The target is ATP synthase subunit delta from Chlorobium phaeovibrioides: MSSVIASRRYAYAFLSAAEAGGFLETVTGEMQMVGETLAASRDLQRALASPLINADRKTHLLEEIFAEAVGDKMMLFLRLIAHKKRAGILGGITQEFAALLDEKNGIVNAAVTSATELSDSQQKALSRSLEGYTGKKVRSAMKIDESLIGGLSVKIGDTIFDGSVRHQLQLLREKLVAVEA

The starting antibody Fv, with each chain numbered sequentially: VH: DVQLQESGPSLVKPSQTLSLTCSVTGDSKEYTRYSWIRKFPGNRLEYMGYVRLDGSTYYNPSLKSRISITRDTSKNQYYLDLNSVTTEDTATYYCANGGLAYWGQGTLVTVSA VL: DIVLTQSPATLSVTPGNSVSLSCRASQSVILLFHWYQQKSHESPRLLIKYIKQSVSGIPSRFSGSGSGTDFTLSINSVETEDFGMYFCQQSYLGSKTFGGGTKLEIK

In silico complex, binder last:
Amino acid sequence: MSSVIASRRYAYAFLSAAEAGGFLETVTGEMQMVGETLAASRDLQRALASPLINADRKTHLLEEIFAEAVGDKMMLFLRLIAHKKRAGILGGITQEFAALLDEKNGIVNAAVTSATELSDSQQKALSRSLEGYTGKKVRSAMKIDESLIGGLSVKIGDTIFDGSVRHQLQLLREKLVAVEA
Amino acid sequence: DVQLQESGPSLVKPSQTLSLTCSVTGDSKEYTRYSWIRKFPGNRLEYMGYVRLDGSTYYNPSLKSRISITRDTSKNQYYLDLNSVTTEDTATYYCANGGLAYWGQGTLVTVSA
Amino acid sequence: DIVLTQSPATLSVTPGNSVSLSCRASQSVILLFHWYQQKSHESPRLLIKYIKQSVSGIPSRFSGSGSGTDFTLSINSVETEDFGMYFCQQSYLGSKTFGGGTKLEIK
């Protein structure tokens, strides 16, 4: 089983339990904090992935970092992950949890690359245009690449929209309608 | 924030059991573990152990045969029992949360005949 | 167990000057390393967590650094309220130990 598939399965199971138990709002913030902590420390990532550190020791490691920062449900989940010898994919689990939550909330993530920095009004206009075409809320991540000759590039999932923003949004709309048909 | 207060006898005779109480007030449901730590004459600190909300414990191996840490969730209190004490157990005893961010005031316990 | 060795045992400083306190671990503790202050007649106070993370309510003149086995607490422009004992502490893999302490005193 690939680490991505396993990560998504654990994330889905925890999200489902949190919805059913009424604690989703609480664990959403906690999961984000866990992911940020892992991203900030390569040593922690290596320790959690190490086959030389057994499950009991990885459980103690997670408790020393998180037990005072997260509630009982999140800490129980972290201990389960260590017990199942999956502590090494915890970063992936946090990423898949965020992705599943975005899907649940109708949020689409857009990677926007432009030749020059977009003004606040241009960013708002782009967001409204993307929301109009997708029918969903759009979260944009901005990047500047001066090698673009003109306009901007927008990536949503595996789809890249290059050149005129208006034209590319029309093509995206046509693609999304075809998928639902 | 959580506030912690140690209480118990200040004098204990050798071979007896030292028993202390940690009373927790404020936002008492925020933490999952509560610890005991002691400071010997000469400024040496020793971590003794903790208890989790579910009653499970961790004990310093050097104390494992003599220590018991328990809880009463209805009173929001945590207890230290140290059996068969000697004069070498004379110390200031602190309770704290599991992450050792919040400590009680400490209570000096003297073990003397 | 993991032994933490603090140096120097005593450090005399004139207020306004900066100092560094050293702690060496007998083996790597990754990021599970913290600094505490204890003034006379007070309980220990957490100053720096996870090597270098700030703690709410602690003056910015306190900072931590280090990696692996060698760790440093820095105090920029020492103030009179800073005198007292300083302890390092590690929590790696269930083990919890403190250093022997450094006494910071007025010169």

All structures and outcomes here come from comparing computed models of the complex, and none is measured.

## Round 1: light 30 and 94

Does putting glycine in place of light Ile30 and proline in place of light Gly94 damage binding? It does; predicted binding suffers badly, and the starting design stays the parent.

Light Ile30 rests against target Asp43, while light Gly94 grazes target His60. The variant cannot be placed reliably on the target. Lost packing or a stiffened loop could be responsible, but the two mutations cannot be separated.

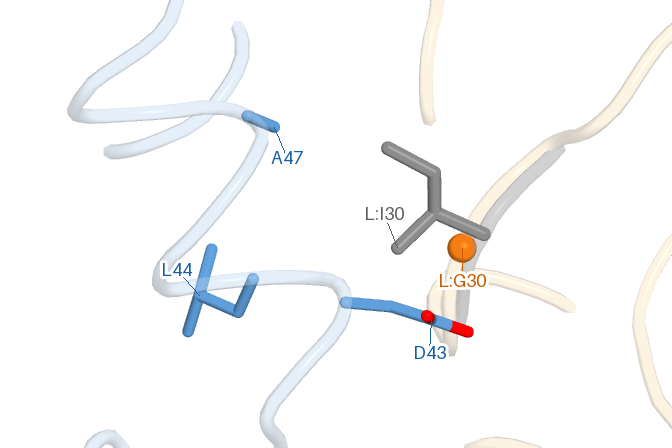
Glycine in place of light Ile30 is overlaid on the parent's pose near target Asp43, Leu44 and Ala47, with the old residue gray, the new orange and the target blue. Throughout, dashed lines are the polar contacts of just the one model drawn; the discussion ignores those that don't recur across predictions.

## Round 2: heavy 33

With tyrosine in place of heavy Arg33, is binding stronger or weaker? Far weaker, by prediction, so the parent stays.

The arginine forms salt bridges with target Glu64 and Glu68. With tyrosine, no dependable pose emerges, which suggests that this acidic stretch of helix needs a positive partner.

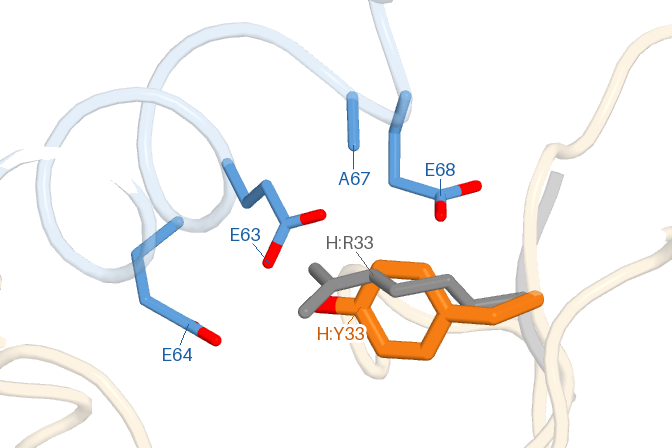
Tyrosine in place of heavy Arg33 is overlaid on the parent's pose beside target Glu63, Glu64, Ala67 and Glu68.

## Round 3: light 94

True or false: arginine in place of light Gly94 strengthens binding? True, predicted binding improves, and this variant becomes the parent.

Where glycine only brushes target His60, arginine lies against it and forms a salt bridge with target Asp56. The backbones of light Ser91 and Tyr92 also gain hydrogen bonds to that histidine. A long, positive side chain seems to supply both packing and charge pairing.

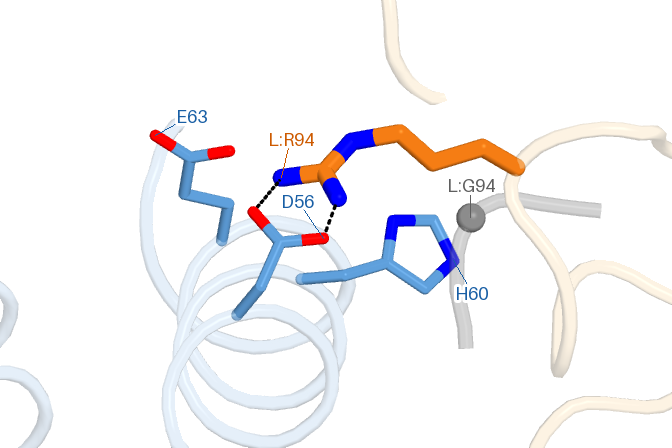
Arginine in place of light Gly94 appears with target Asp56, His60 and Glu63.

## Round 4: light 31 and 93

Can you tell whether methionine in place of light Leu31, with aspartate in place of light Leu93, damages the interface? No damage is predicted; binding benefits, and both mutations carry forward.

Light Leu31 scarcely reaches target Ser41, whereas the flexible methionine settles against target Ile65. At light 93, simple packing against target Arg57 becomes a salt bridge. Either change, or both, could explain the gain.

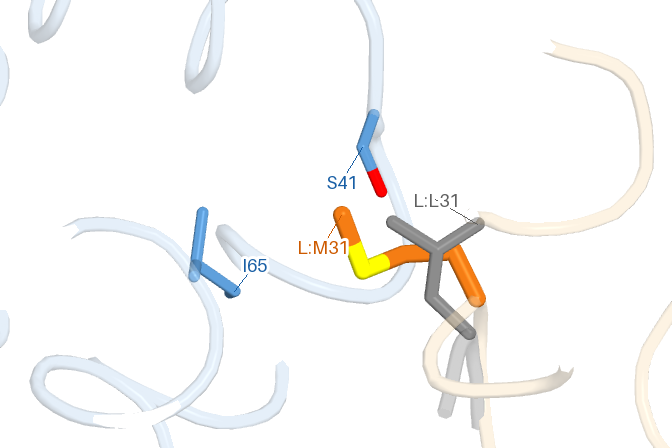
Methionine in place of light Leu31 appears with target Ser41 and Ile65.

## Round 5: heavy 98 and 99

True or false: tyrosine in place of heavy Gly98 and serine in place of heavy Gly99 make a weaker binder? False; predicted binding barely shifts, and the parent stays.

Tyrosine turns a glancing contact into packing against target Glu64 and Glu68, and both new residues add hydrogen bonds to the latter. However, heavy Arg33 switches from target Glu64 to Glu63 and nears the like-charged target Arg79, perhaps cancelling the gains.

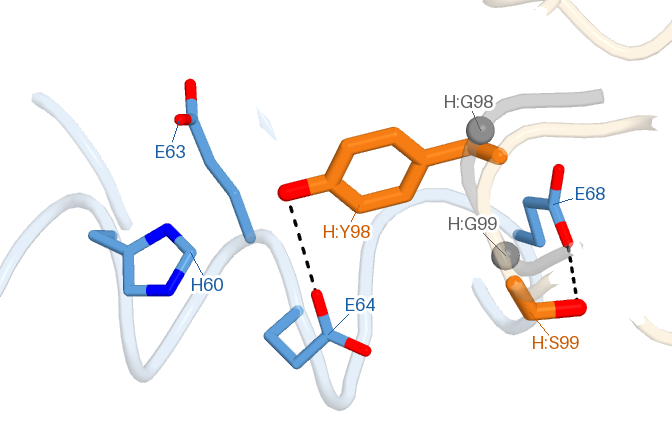
Tyrosine and serine in place of heavy Gly98 and Gly99 appear with target His60, Glu63, Glu64 and Glu68.

## Round 6: light 50

Frankly, is threonine in place of light Tyr50 bad news? Yes, modelled binding suffers, so tyrosine stays.

The tyrosine hydrogen-bonds to the backbone of target Glu64 and leans on target Ile65. Threonine, probably too short, makes no lasting contact. The salt bridges of light Asp93 and Arg94 also disappear.

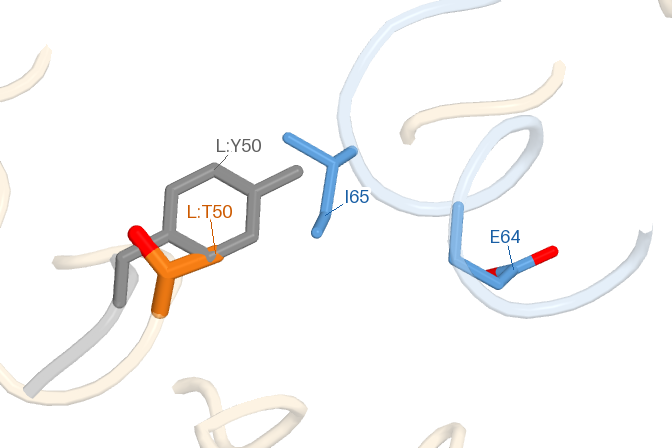
Threonine in place of light Tyr50 appears with target Glu64 and Ile65.

## Round 7: heavy 50 and 99

Does arginine in place of heavy Tyr50, with glutamate in place of heavy Gly99, harm binding? It does, severely in the prediction, and neither is kept.

Tyrosine hardly meets target Glu63, and arginine gains a salt bridge with target Glu64. But heavy 99 loses its backbone hydrogen bond to target Glu68, the pose shifts, and several light-chain contacts break. Repulsion between the new glutamate and target Glu68 is plausible, though not isolated here.

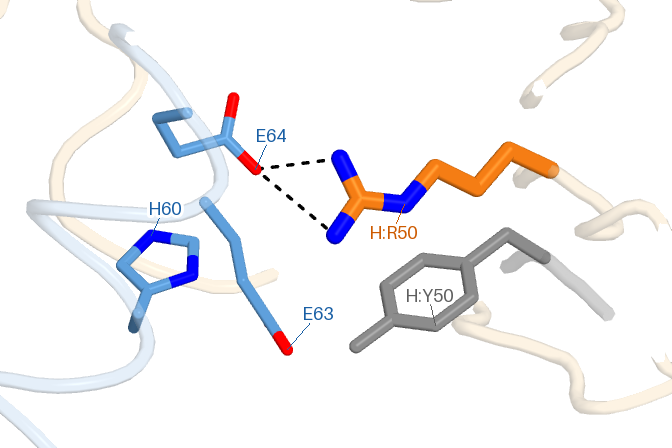
Arginine in place of heavy Tyr50 appears with target His60, Glu63 and Glu64.

## Round 8: light 91 to 93

Which word fits binding with threonine, serine and tyrosine in place of light Ser91, Tyr92 and Asp93: stronger or weaker? Weaker, as computed, so the parent stands.

Threonine preserves the contacts at light 91. Serine at light 92 hydrogen-bonds to target Arg57 but gives up the ring's packing against target Arg57 and Leu61, while light 93 trades its salt bridge for packing. These losses probably contribute, in unknown shares.

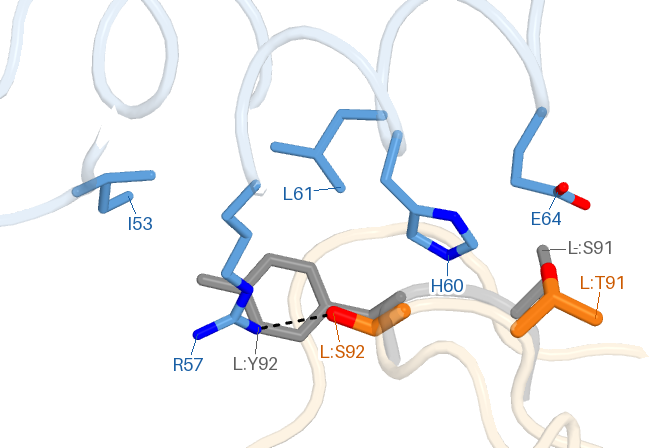
Threonine and serine in place of light Ser91 and Tyr92 appear with target Arg57, His60, Leu61 and Glu64.

## Round 9: light 30

True or false: phenylalanine in place of light Ile30 strengthens binding? False; predicted binding is essentially unchanged, and the parent stays.

Contact moves from target Asp43 to target Arg46, Ala47 and Ile53. Meanwhile, light Leu32 leaves target Ile65, and light Tyr92 loses its backbone bond to target His60. The ring's wider reach may be offset by this rearrangement.

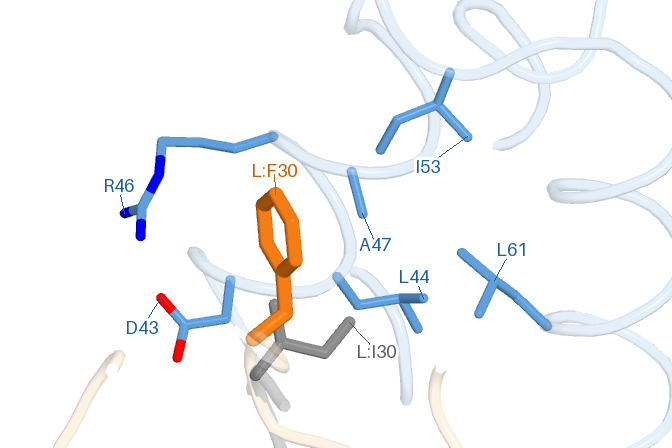
Phenylalanine in place of light Ile30 appears with target Asp43, Arg46, Ala47 and Ile53.

## Round 10: heavy 99

Would leucine in place of heavy Gly99 damage the interface? No, binding is expected to hold about level, and the parent is retained.

Leucine presses against target Glu64 and Glu68, but glycine's backbone hydrogen bond to the latter is gone. It looks like an even exchange.

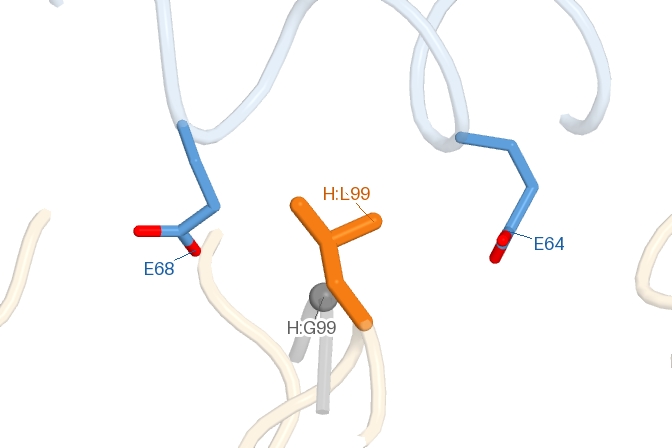
Leucine in place of heavy Gly99 appears with target Glu64 and Glu68.

## Round 11: light 91 and 92

True or false: alanine in place of light Ser91 and phenylalanine in place of light Tyr92 weaken the binder? False; computed binding hardly moves, and neither is adopted.

Alanine keeps serine's contacts, and the ring still covers target Leu61, so both hydroxyls seem dispensable. Light Asp93 and Arg94 lose their salt bridges, but a new one between heavy Asp54 and target Arg79 may help compensate.

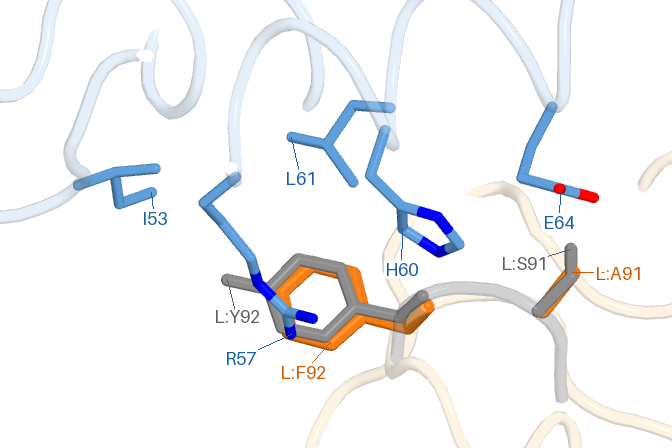
Alanine and phenylalanine in place of light Ser91 and Tyr92 appear with target Arg57, His60, Leu61 and Glu64.

## Round 12: heavy 32 and 99, light 30

Is it bad news to put proline in place of heavy Thr32, threonine in place of heavy Gly99 and phenylalanine in place of light Ile30? No, good news: predicted binding rises, and all three enter the parent.

Heavy 32 goes from marginal contact to nestling against target Ala67 and Glu68. Heavy Thr99 keeps the backbone bond to target Glu68 and adds packing and a side-chain hydrogen bond. Phenylalanine meets target Ala47 and Ile53. Since it is neutral alone, the gain probably involves one or both heavy mutations.

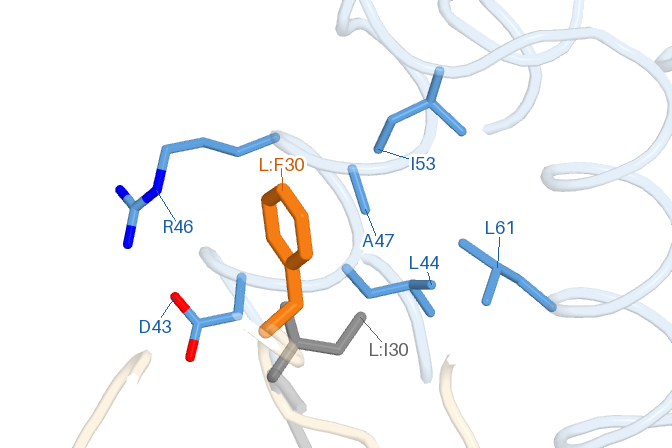
Phenylalanine in place of light Ile30 appears with target Asp43, Leu44, Ala47 and Ile53.

## Round 13: heavy 52, 98 and 99

Do proline, arginine and valine in place of heavy Arg52, Gly98 and Thr99 damage binding? They do; predicted binding falls sharply, and the parent stays.

Proline forfeits the salt bridge to target Glu63. Valine still touches target Glu68 but loses threonine's hydrogen bonds, and heavy Tyr31 and Pro32 come away too. The new arginine pairs with target Glu64, apparently too little to compensate.

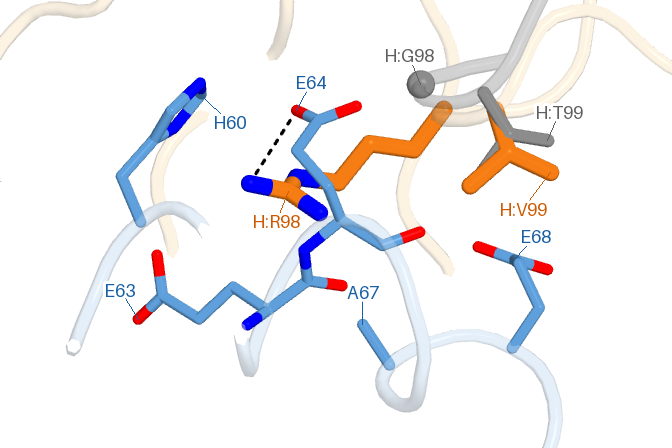
Arginine and valine in place of heavy Gly98 and Thr99 appear with target Glu63, Glu64 and Glu68.

## Round 14: heavy 32 and 34, light 92

Is binding stronger or weaker with glycine in place of heavy Pro32, histidine in place of heavy Tyr34 and phenylalanine in place of light Tyr92? Weaker in the model, so none is kept.

Phenylalanine retains tyrosine's contacts, and neither residue at heavy 34 engages the target steadily. Glycine loses proline's packing against target Ala67 and Glu68, and heavy Gly98 and Thr99 lose their backbone bonds to that glutamate. This loosening is the likeliest cause, though histidine could act indirectly.

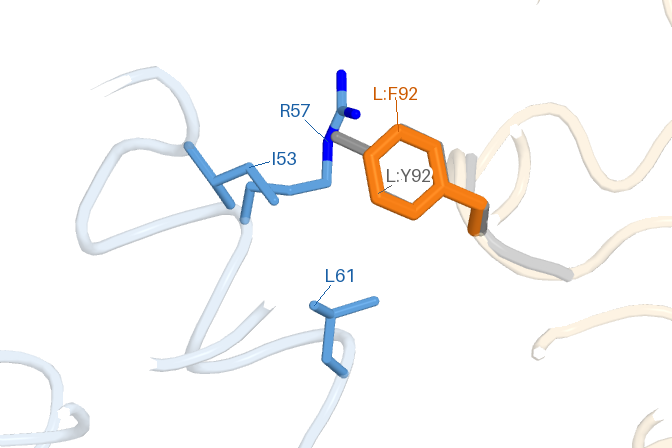
Phenylalanine in place of light Tyr92 appears with target Ile53, Arg57 and Leu61.

## Round 15: heavy 31 and 32, light 92

True or false: valine in place of heavy Tyr31, arginine in place of heavy Pro32 and lysine in place of light Tyr92 strengthen binding? False; predicted binding weakens, and the parent stays.

Arginine gains a salt bridge with target Asp72, but target Glu68 loses its contact with heavy 31 and its hydrogen bonds from heavy Gly98 and Thr99. Lysine gives up the ring's packing against target Ile53, Arg57 and Leu61. Losses on either chain could account for the decline.

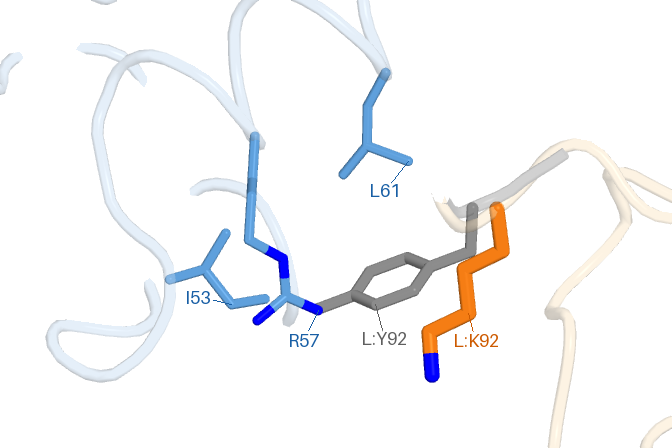
Lysine in place of light Tyr92 appears with target Ile53, Arg57 and Leu61.

## What does this target want from a binder?

The best design comes from round 12 and includes the mutations of rounds 3 and 4. Its interface is confidently modelled, and it is predicted to bind far better than the start.

Its sequence: VH: DVQLQESGPSLVKPSQTLSLTCSVTGDSKEYPRYSWIRKFPGNRLEYMGYVRLDGSTYYNPSLKSRISITRDTSKNQYYLDLNSVTTEDTATYYCANGTLAYWGQGTLVTVSA VL: DIVLTQSPATLSVTPGNSVSLSCRASQSVFMLFHWYQQKSHESPRLLIKYIKQSVSGIPSRFSGSGSGTDFTLSINSVETEDFGMYFCQQSYDRSKTFGGGTKLEIK

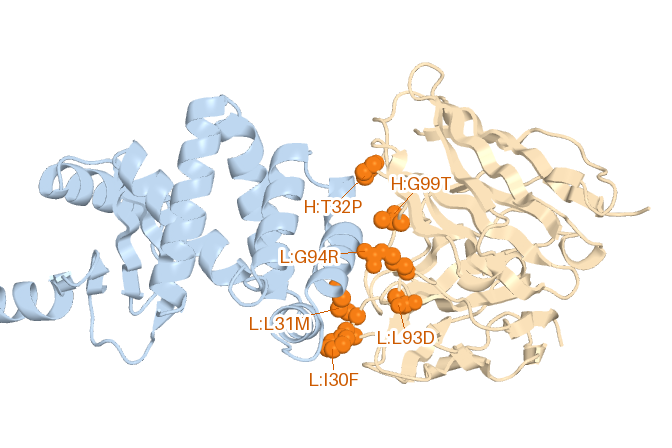
The final complex shows the target pale blue and the binder pale orange, with side chains that differ from the start as orange spheres.

The predictions favor matched charges. Heavy Arg33 and light Lys96 pair with target Glu64, heavy Arg52 with target Glu63, light Arg94 with target Asp56, and light Asp93 with target Arg57. Single mutations support heavy Arg33 and light Arg94 most directly.

They also favor enclosing target Glu68, with rings at heavy 31 and 32 and hydrogen bonds from heavy Asn97, Gly98 and Thr99. The target's hydrophobic Leu44, Ile53, Leu61 and Ile65 suit large side chains with nonpolar surface: methionine at light 31, tyrosine at light 50 and an aromatic ring at light 92. Either isoleucine or phenylalanine serves at light 30.

The models argue against tyrosine at heavy 33 and threonine at light 50. With less certainty, because these come in combinations, they disfavor glycine at light 30 or heavy 32, proline at light 94 or heavy 52, glutamate at heavy 99, and serine or lysine at light 92. A new contact, even a salt bridge, tends to bring no predicted gain when it displaces established ones.